The target is the regulatory protein ArsR from Fluviicola.

Target sequence: MRAIKPNNYTIEDFQVTIIGEAICHPARKRIVQLLKSNKNLTNTKLSKILNLSKPAITGHLLKLSEANIVDYKYTTHEFKIKLNTNGFNKMEQFIHEIKS

Starting nanobody, numbered sequentially along the chain: QVQLQESGGGLVQAGGSLRLSCAASGTISYIVIMGWYRQAPGKERELVAGISSNGRTKYADSVKSRFTISRDNAKNTVYLQMNSLKPEDTAVYYCAAILLEDDGGPYWGQGTQVTVSS

Computed backbone of the complex, before any changes:
Amino acid sequence: MRAIKPNNYTIEDFQVTIIGEAICHPARKRIVQLLKSNKNLTNTKLSKILNLSKPAITGHLLKLSEANIVDYKYTTHEFKIKLNTNGFNKMEQFIHEIKS
Amino acid sequence: QVQLQESGGGLVQAGGSLRLSCAASGTISYIVIMGWYRQAPGKERELVAGISSNGRTKYADSVKSRFTISRDNAKNTVYLQMNSLKPEDTAVYYCAAILLEDDGGPYWGQGTQVTVSS
């Protein structure tokens, strides 16, 4: 199998694959689902629900944030982990094109 | 344990510029947000600007286009470039850092005074 040349791929190719990499772990898939259904989840609550250490949850959240699937809402009185469903748009478009 | 050291405050005439710096030290793994808040006399502390670990920035409407937040990840330092300063910008400016493992409670610096004279 030949090595992949850097200039053979588009920006969209990388946008799709970074989303894929971000959810390429069962814990990260579950974190996305949990954040979709529960607005007030914290690192501590996710740690308990998934039976994973806080550092492990932090690492997963950072990977999701790199792909713009997770973001943070913060003010003087509030800090929340927020699901950014728009982070999936390029993957959704790709899947739609393939399935249609 | 995170410690935040602000610098760069002072007295400046309206229309002038200042650059604030904040260096983080201690147990600083997984700082996800660093930012600047300010508190004027008689007012509540308010967010001025924030920057996330992936580079996304956020600004209060009152400072957009005049202030720029940036970071040096190698030094764990955040900067606030304040241009076109107005007397209304007079406040104590606080650096803040947010770590995920502390469930989002910010660590605060001691504050640095910025005074803008007319």
């Amino acid at each position: 199998m030949r090595a992949i040349k850097p200039n053979n791929y588009t920006i969209e190719d990388f946008q799709v694959t970074i989303i894929g990499e971000a959810i390429c772990h069962p814990a990260r898939k579950r974190i996305v689902q949990l954040l979709k259904s529960n607005k007030n989840l914290t690192n501590t609550k996710l740690s308990k629900i998934l039976n994973l250490s806080k550092p492990a949850i932090t690492g997963h959240l950072l990977k999701l944030s790199e792909a713009n699937i997770v973001d943070y809402k913060y003010t003087t009185h509030e800090f929340k982990i927020k699901l950014n469903t728009n982070g999936f748009n390029k993957m959704e478009q790709f899947i739609h094109e393939i399935k249609s | 344990q995170v410690q935040l050291q602000e610098s760069g405050g002072g007295l400046v005439q309206a229309g002038g510029s200042l650059r604030l710096s904040c260096a983080a030290s201690g147990t600083i793994s997984y700082i996800v947000i660093m930012g600047w808040y300010r508190q004027a006399p008689g007012k509540e502390r308010e967010l001025v600007a924030g920057i996330s670990s992936n580079g996304r920035t956020k600004y209060a409407d009152s400072v957009k286009s005049r202030f720029t937040i940036s970071r040096d990840n190698a030094k764990n330092t955040v900067y606030l470039q304040m241009n076109s300063l107005k007397p209304e910008d007079t406040a104590v400016y606080y650096c803040a850092a947010i770590l995920l493992e502390d469930d989002g409670g910010p660590y605060w610096g001691q504050g640095t005074q910025v005074t803008v004279s007319s």

All structures and binding effects described here are computed, and none has been measured.

The first candidate carries Ser53→Ala in the binder's CDR2, where the serine only grazes target Leu62. This mutation is predicted to weaken binding. Alanine grazes the same leucine, so the contacts do not explain the loss, and the starting design remains the baseline.

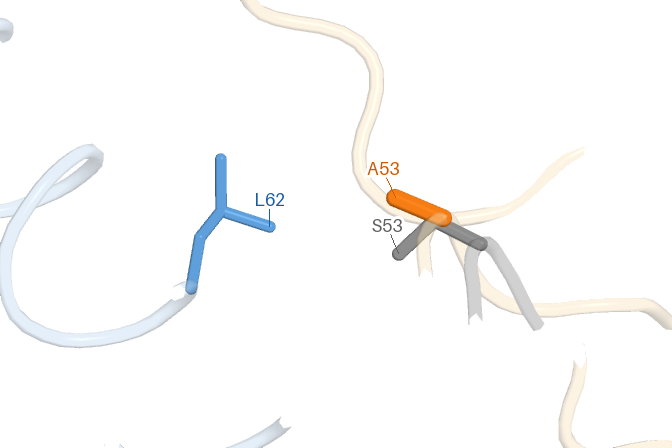
Ser53→Ala beside target Leu62, with the old side chain in gray, the new one in orange and the target in blue. These views use one predicted model apiece and draw its polar contacts as dashes; only those that persist from model to model count as bonds in the text.

Tyr30→Arg replaces a CDR1 ring that rests against target Thr58 and Leu62. The variant shows a predicted gain in affinity and becomes the baseline. Arginine only brushes target Thr58, Gly59 and Leu62, while binder Glu44 gains a hydrogen bond to target His77. A flexible side chain here may let the nanobody settle more comfortably than tyrosine does.

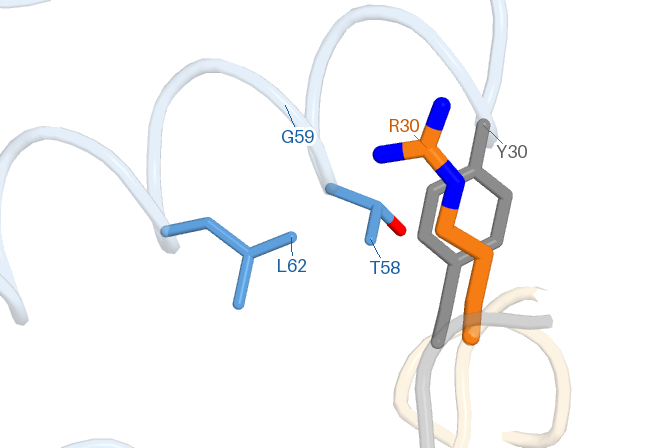
Tyr30→Arg with target Thr58, Gly59 and Leu62.

The reversal Arg30→Tyr comes paired with Ile33→Ala. In CDR1, Arg30 skims target Thr58, Gly59 and Leu62, and Ile33 lies against target Tyr72, Tyr74 and Phe79. The predicted consequence is greatly weakened binding, and no reliable bound arrangement emerges. Alanine probably covers too little of the three aromatic rings, though its effect cannot be separated from that of losing the arginine.

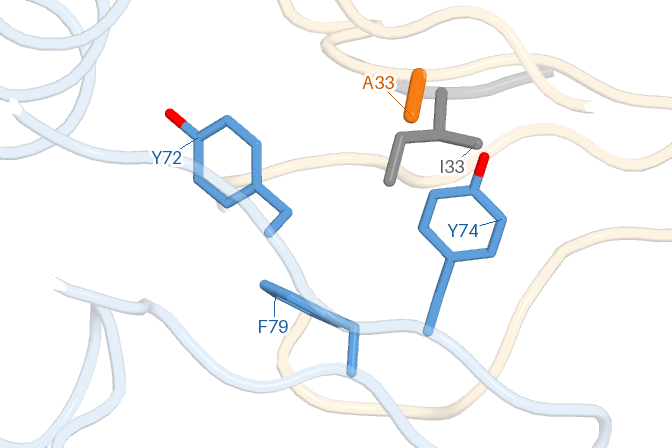
Ile33→Ala with target Tyr72, Tyr74 and Phe79.

Ser53→Gly in CDR2 and Gly104→Asp in CDR3 alter residues in faint contact with target Leu62 and Phe79, respectively. The pair is predicted to underperform the baseline. Neither new residue holds a lasting contact, although binder Val32 gains packing against target Phe79. Adding one glycine and removing another changes the backbone freedom of both loops, which may account for the loss.

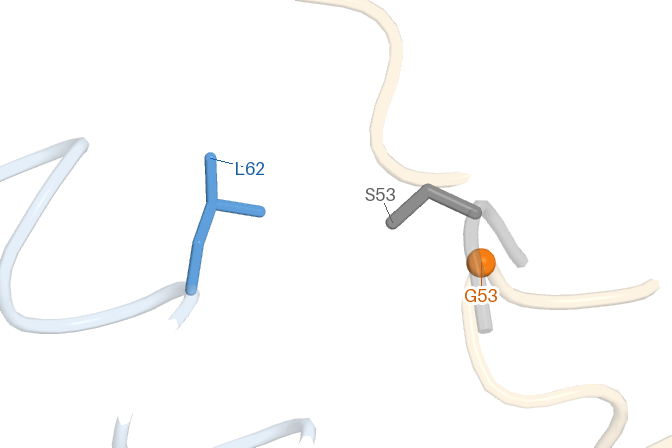
Ser53→Gly beside target Leu62.

The next candidate combines Ile33→Val with Ile98→Tyr. Binder Ile33 touches target Tyr72, Tyr74 and Phe79, while Ile98 in CDR3 reaches only Phe79. This binder is predicted to be tighter, and both mutations join the baseline.

Val33 keeps the two target tyrosines, and Tyr98 spans target Tyr74 and Phe79 while hydrogen bonding to the backbone of Thr75. Contacts shift elsewhere too, with hydrogen bonds to target Ser65, Thr76 and His77 lost and one to Lys54 gained. Tyrosine plausibly suits this patch by offering both a ring for its aromatic neighbours and a polar tip, but the valine may share the credit.

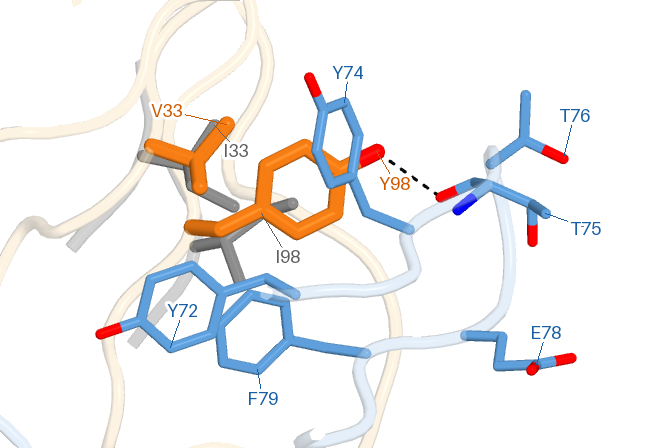
Ile98→Tyr and Ile33→Val among target Tyr72, Tyr74, Thr75 and Phe79.

Arg30→Leu and Asp103→Glu are tried together. Binder Arg30 now leans on target Thr58, and Asp103 in CDR3 touches target Thr42, hydrogen bonds to Thr44 and pairs backbone to backbone with Phe79. With both mutations in place, predicted binding is about the same, so the baseline stays. Leu30 meets target Leu62, and Glu103 hydrogen bonds to target Thr42 and Thr44 without the backbone pairing, apparently an even trade.

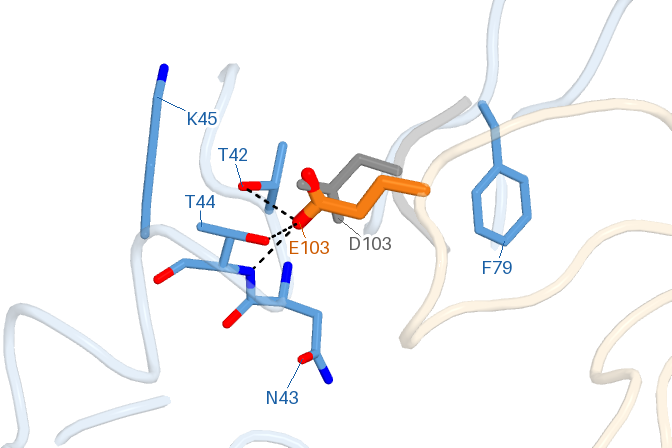
Asp103→Glu with target Thr42, Asn43, Thr44 and Phe79.

Val32→Tyr enlarges a CDR1 residue that nestles against target Tyr72 and Phe79. The mutation weakens modelled binding. Tyr32 finds no stable partner, and its binder neighbour Val33 shifts from target Tyr72 to Phe79. The ring is probably too large for the space that valine fills.

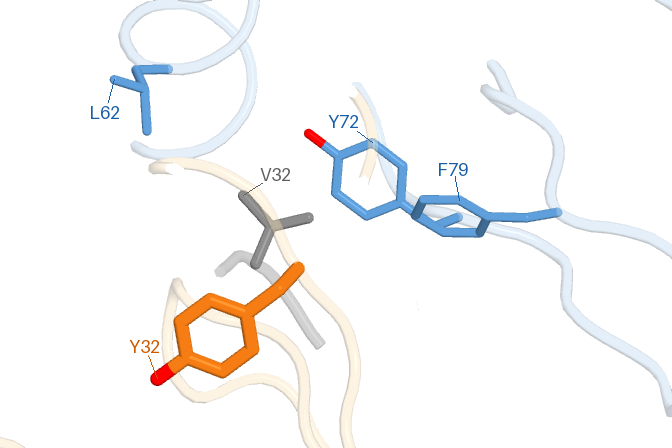
Val32→Tyr with target Leu62, Tyr72 and Phe79.

Ile51→Pro accompanies Leu100→Thr. Ile51 in CDR2 hardly reaches target Tyr74, whereas Leu100 in CDR3 sits among target Thr58, Leu61, Leu62, Tyr72 and Phe79. The variant shows a large predicted loss of affinity. Pro51 makes a backbone hydrogen bond to target Tyr74, but Thr100 merely grazes target Asn43 and Thr58, and binder Arg56 loses its salt bridge to target Asp71. A small polar residue likely leaves the hydrophobic pocket unfilled, and proline may also distort CDR2.

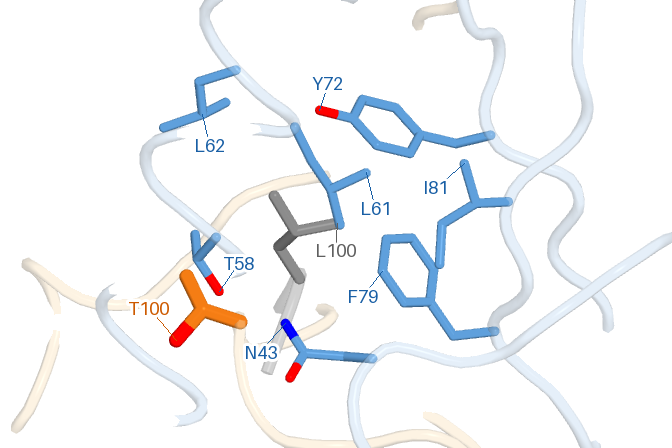
Leu100→Thr with target Asn43, Thr58, Leu61, Leu62, Tyr72 and Phe79.

Lys58→Ile and Tyr98→Leu change two binder residues that lie against target Tyr74, with Tyr98 also engaging target Phe79 and the Thr75 backbone. In the predictions, the pair falls far below the baseline. The complex cannot be modelled with confidence, so the new contacts are unknown. Disturbing two partners of the same target ring may be the cause.

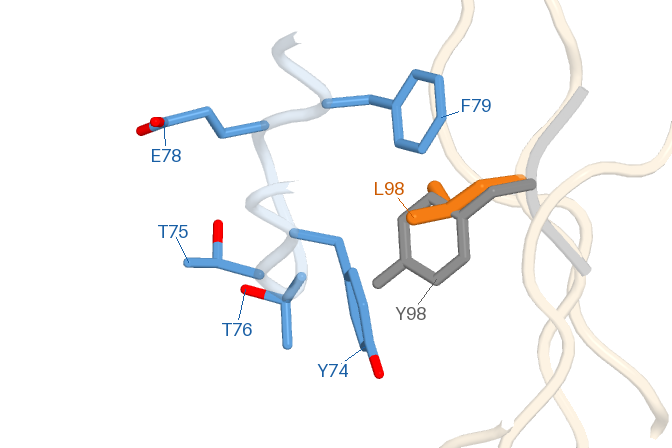
Tyr98→Leu laid onto the baseline's pose, with target Tyr74, Thr75 and Phe79.

Tyr98→Lys alone replaces the binder ring that contacts target Tyr74, Thr75 and Phe79. This binder is expected to be far looser than the baseline, and its placement on the target is uncertain. As a single mutation, it shows that the prediction depends on position 98 itself. A flexible, charged chain is presumably a poor substitute for a flat ring in this aromatic patch.

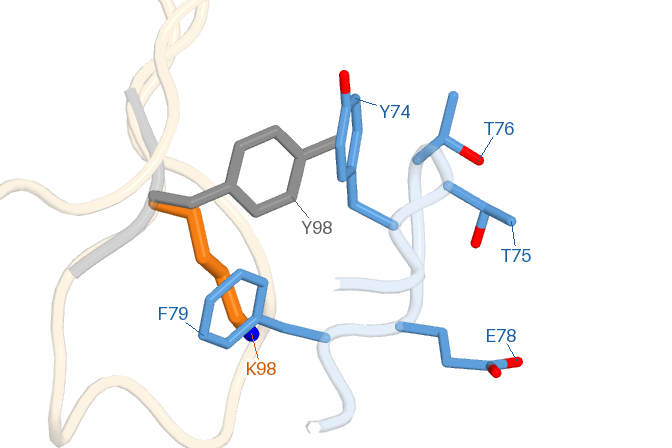
Tyr98→Lys laid onto the baseline's pose, with target Tyr74, Thr75 and Phe79.

Tyr98→Ser and Leu100→Phe remove the binder's ring beside target Tyr74, Thr75 and Phe79 and add one where leucine meets target Thr58, Leu61, Leu62, Tyr72 and Phe79. With these in place, computed binding is much weaker. Ser98 retains only target Phe79, while Phe100 keeps the leucine's partners and adds Ile81. The lost tyrosine contacts may be responsible, or the phenylalanine may fit poorly, or both.

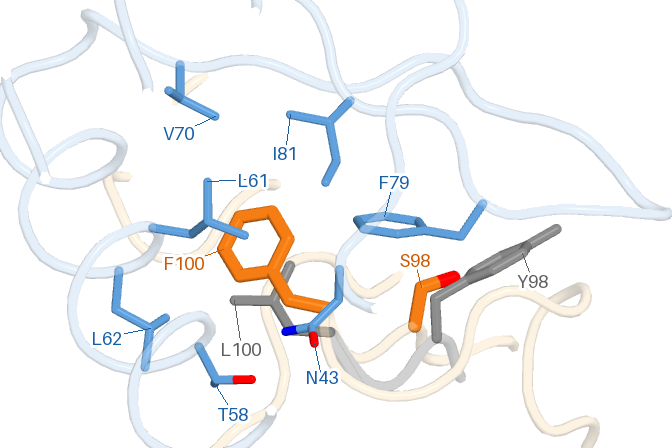
Leu100→Phe and Tyr98→Ser with target Thr58, Leu61, Leu62, Phe79 and Ile81.

Arg30→His and Asp103→Tyr alter the binder's contact with target Thr58 and its links to target Thr42, Thr44 and Phe79, respectively. The predicted consequence is preserved binding, and the baseline is kept. His30 still rests on target Thr58. Tyr103 lies across target Thr42, Asn43, Phe79 and Ile81 and hydrogen bonds to Asn43, so broader packing may offset the aspartate's lost bonds.

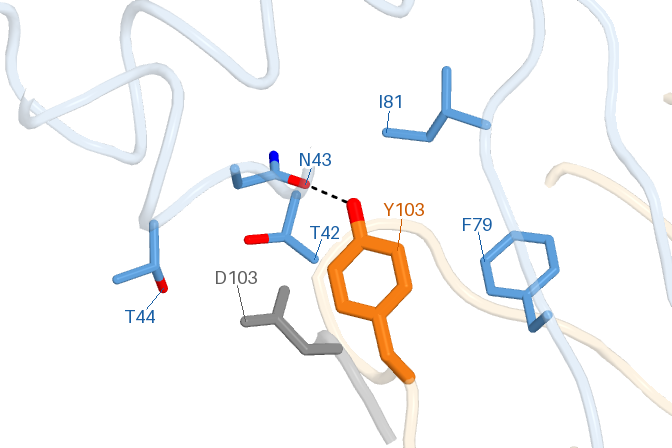
Asp103→Tyr with target Thr42, Asn43, Thr44, Phe79 and Ile81.

Val33→Ala comes with Tyr98→Ile. Binder Val33 touches target Tyr72 and Tyr74, next to where Tyr98 engages target Tyr74, Thr75 and Phe79. These mutations are predicted to weaken binding sharply, and they yield no dependable complex. Isoleucine at 98 is compatible with a bound model when position 33 is also isoleucine, which suggests that shrinking both side chains leaves too little to cover the target's rings.

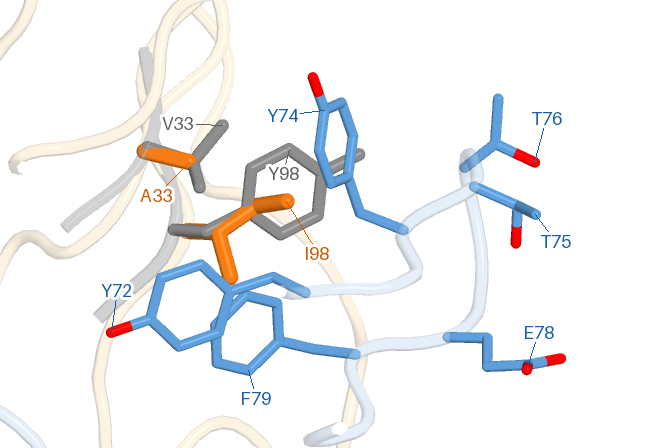
Tyr98→Ile and Val33→Ala laid onto the baseline's pose, with target Tyr72, Tyr74, Thr75 and Phe79.

Ser52→Thr in CDR2 and Leu99→Asp in CDR3 change residues that just brush target Tyr72 and Phe79, respectively. The variant brings a predicted affinity gain, and both mutations are carried forward. Thr52 now sits against target Tyr72, while Asp99 stays at the fringe of Phe79. Threonine's extra methyl group may fill a small gap, and aspartate may suit a position with little packing to do, but neither effect is isolated.

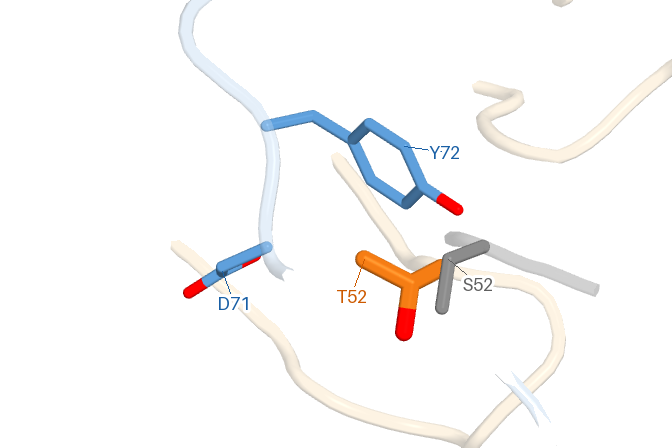
Ser52→Thr with target Asp71 and Tyr72.

Ser53→Thr and Asp99→Gly modify binder residues in light contact with target Ser65 and Phe79, respectively. The pair is computed to underperform the baseline. Thr53 has no persistent contact and Gly99 remains marginal, while binder Leu100 loses its hold on target Asn43 and Leu62. Glycine may loosen CDR3, although the threonine could also contribute.

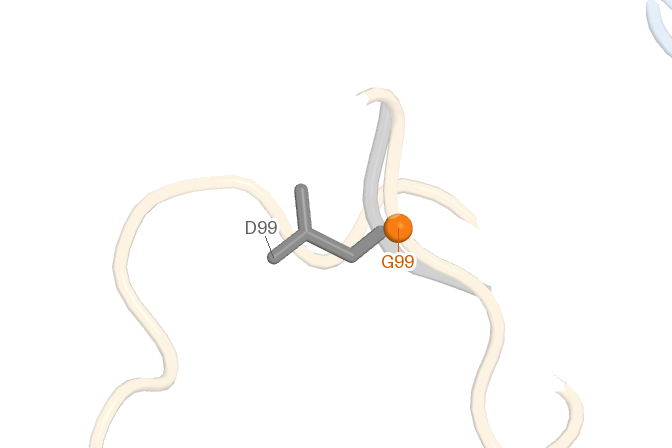
Asp99→Gly in the binder, with no target residue near enough to be drawn.

Leu100→Phe is now tried alone. The binder's leucine fits among target Thr58, Leu61, Leu62 and Phe79, and its backbone hydrogen bonds to Asn43. With phenylalanine in place, predicted binding is far weaker than for the baseline. The ring keeps those packing partners and adds target Tyr72, but the hydrogen bond disappears and binder Arg30 comes away from target Thr58. The extra bulk probably displaces the loop, a reminder that touching more residues need not mean fitting better.

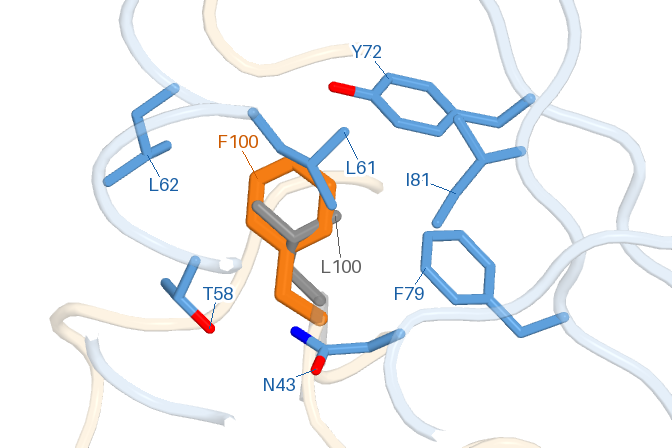
Leu100→Phe with target Asn43, Thr58, Leu61, Leu62, Tyr72 and Phe79.

Ser53→Arg and Asn54→Leu change neighbours in CDR2, where the serine grazes target Ser65 and the asparagine hydrogen bonds to its backbone. This binder is predicted to be on par with the baseline, which is retained. Arg53 makes no lasting contact, Leu54 rests against target Asn68, and binder Arg56 gains a hydrogen bond to that same residue. These additions may compensate for the lost bond.

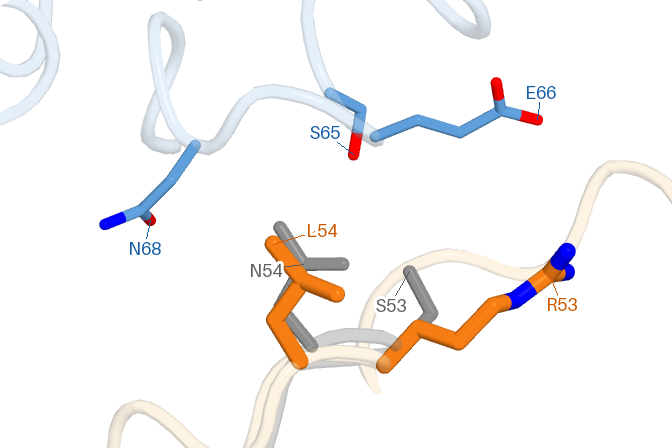
Asn54→Leu and Ser53→Arg with target Ser65, Glu66 and Asn68.

Ser29→Glu and Asn54→Gly replace a CDR1 residue that skims target Leu62 and the CDR2 residue bonded to the backbone of target Ser65. They leave predicted binding essentially as it is and are not adopted. Glu29 stays peripheral, Gly54 holds no contact, and binder Arg56 again hydrogen bonds to target Asn68. The asparagine's bond thus appears replaceable.

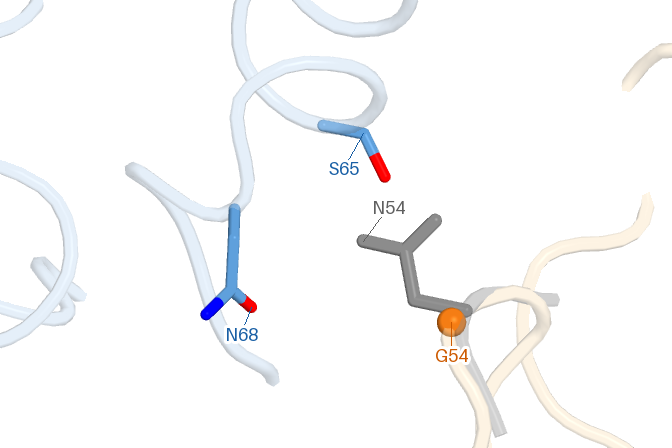
Asn54→Gly with target Ser65 and Asn68.

The best design overall carries Tyr30→Arg, Ile33→Val, Ser52→Thr, Ile98→Tyr and Leu99→Asp. It is predicted to bind far better than the starting nanobody, and its interface is modelled with confidence.

Final sequence: QVQLQESGGGLVQAGGSLRLSCAASGTISRIVVMGWYRQAPGKERELVAGITSNGRTKYADSVKSRFTISRDNAKNTVYLQMNSLKPEDTAVYYCAAYDLEDDGGPYWGQGTQVTVSS

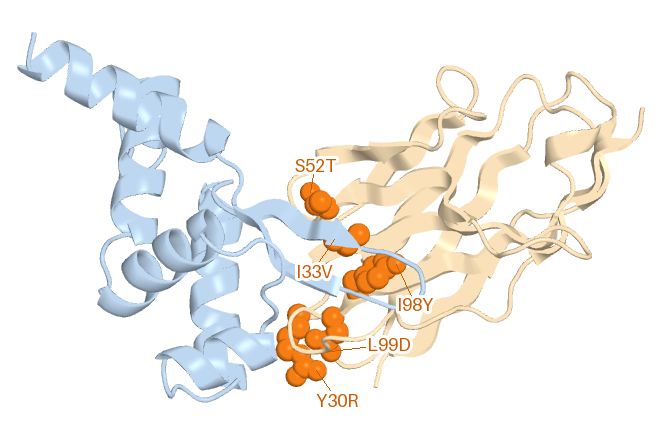
The whole final complex, with the target in pale blue, the binder in pale orange and the side chains that differ from the start as orange spheres.

The predictions favor a binder that closely covers the target's aromatic strand residues Tyr72, Tyr74 and Phe79. That means tyrosine at binder position 98, where it also reaches the target's Thr75 backbone, supported by compact branched side chains: valine at 32 and 33, and threonine at 52. They also favor leucine at binder position 100, which appears to be the size that suits the pocket between target Thr58, Leu61, Leu62 and Phe79.

Around this core, the best model keeps binder Arg56 in a salt bridge with target Asp71, binder Lys58 against target Tyr74, and aspartate at binder position 99. Binder positions 30, 54 and 103 accept quite different side chains in the pairs tried, although arginine is preferred to tyrosine at 30.

In the binder, the predictions argue directly against tyrosine at 32, alanine at 53, lysine at 98 and phenylalanine at 100. Less directly, because these come from paired mutations, they disfavor alanine at 33, threonine at 100, glycine at 99 and other replacements that remove the ring at 98. At the core of this site, a close fit appears to matter more than added bulk.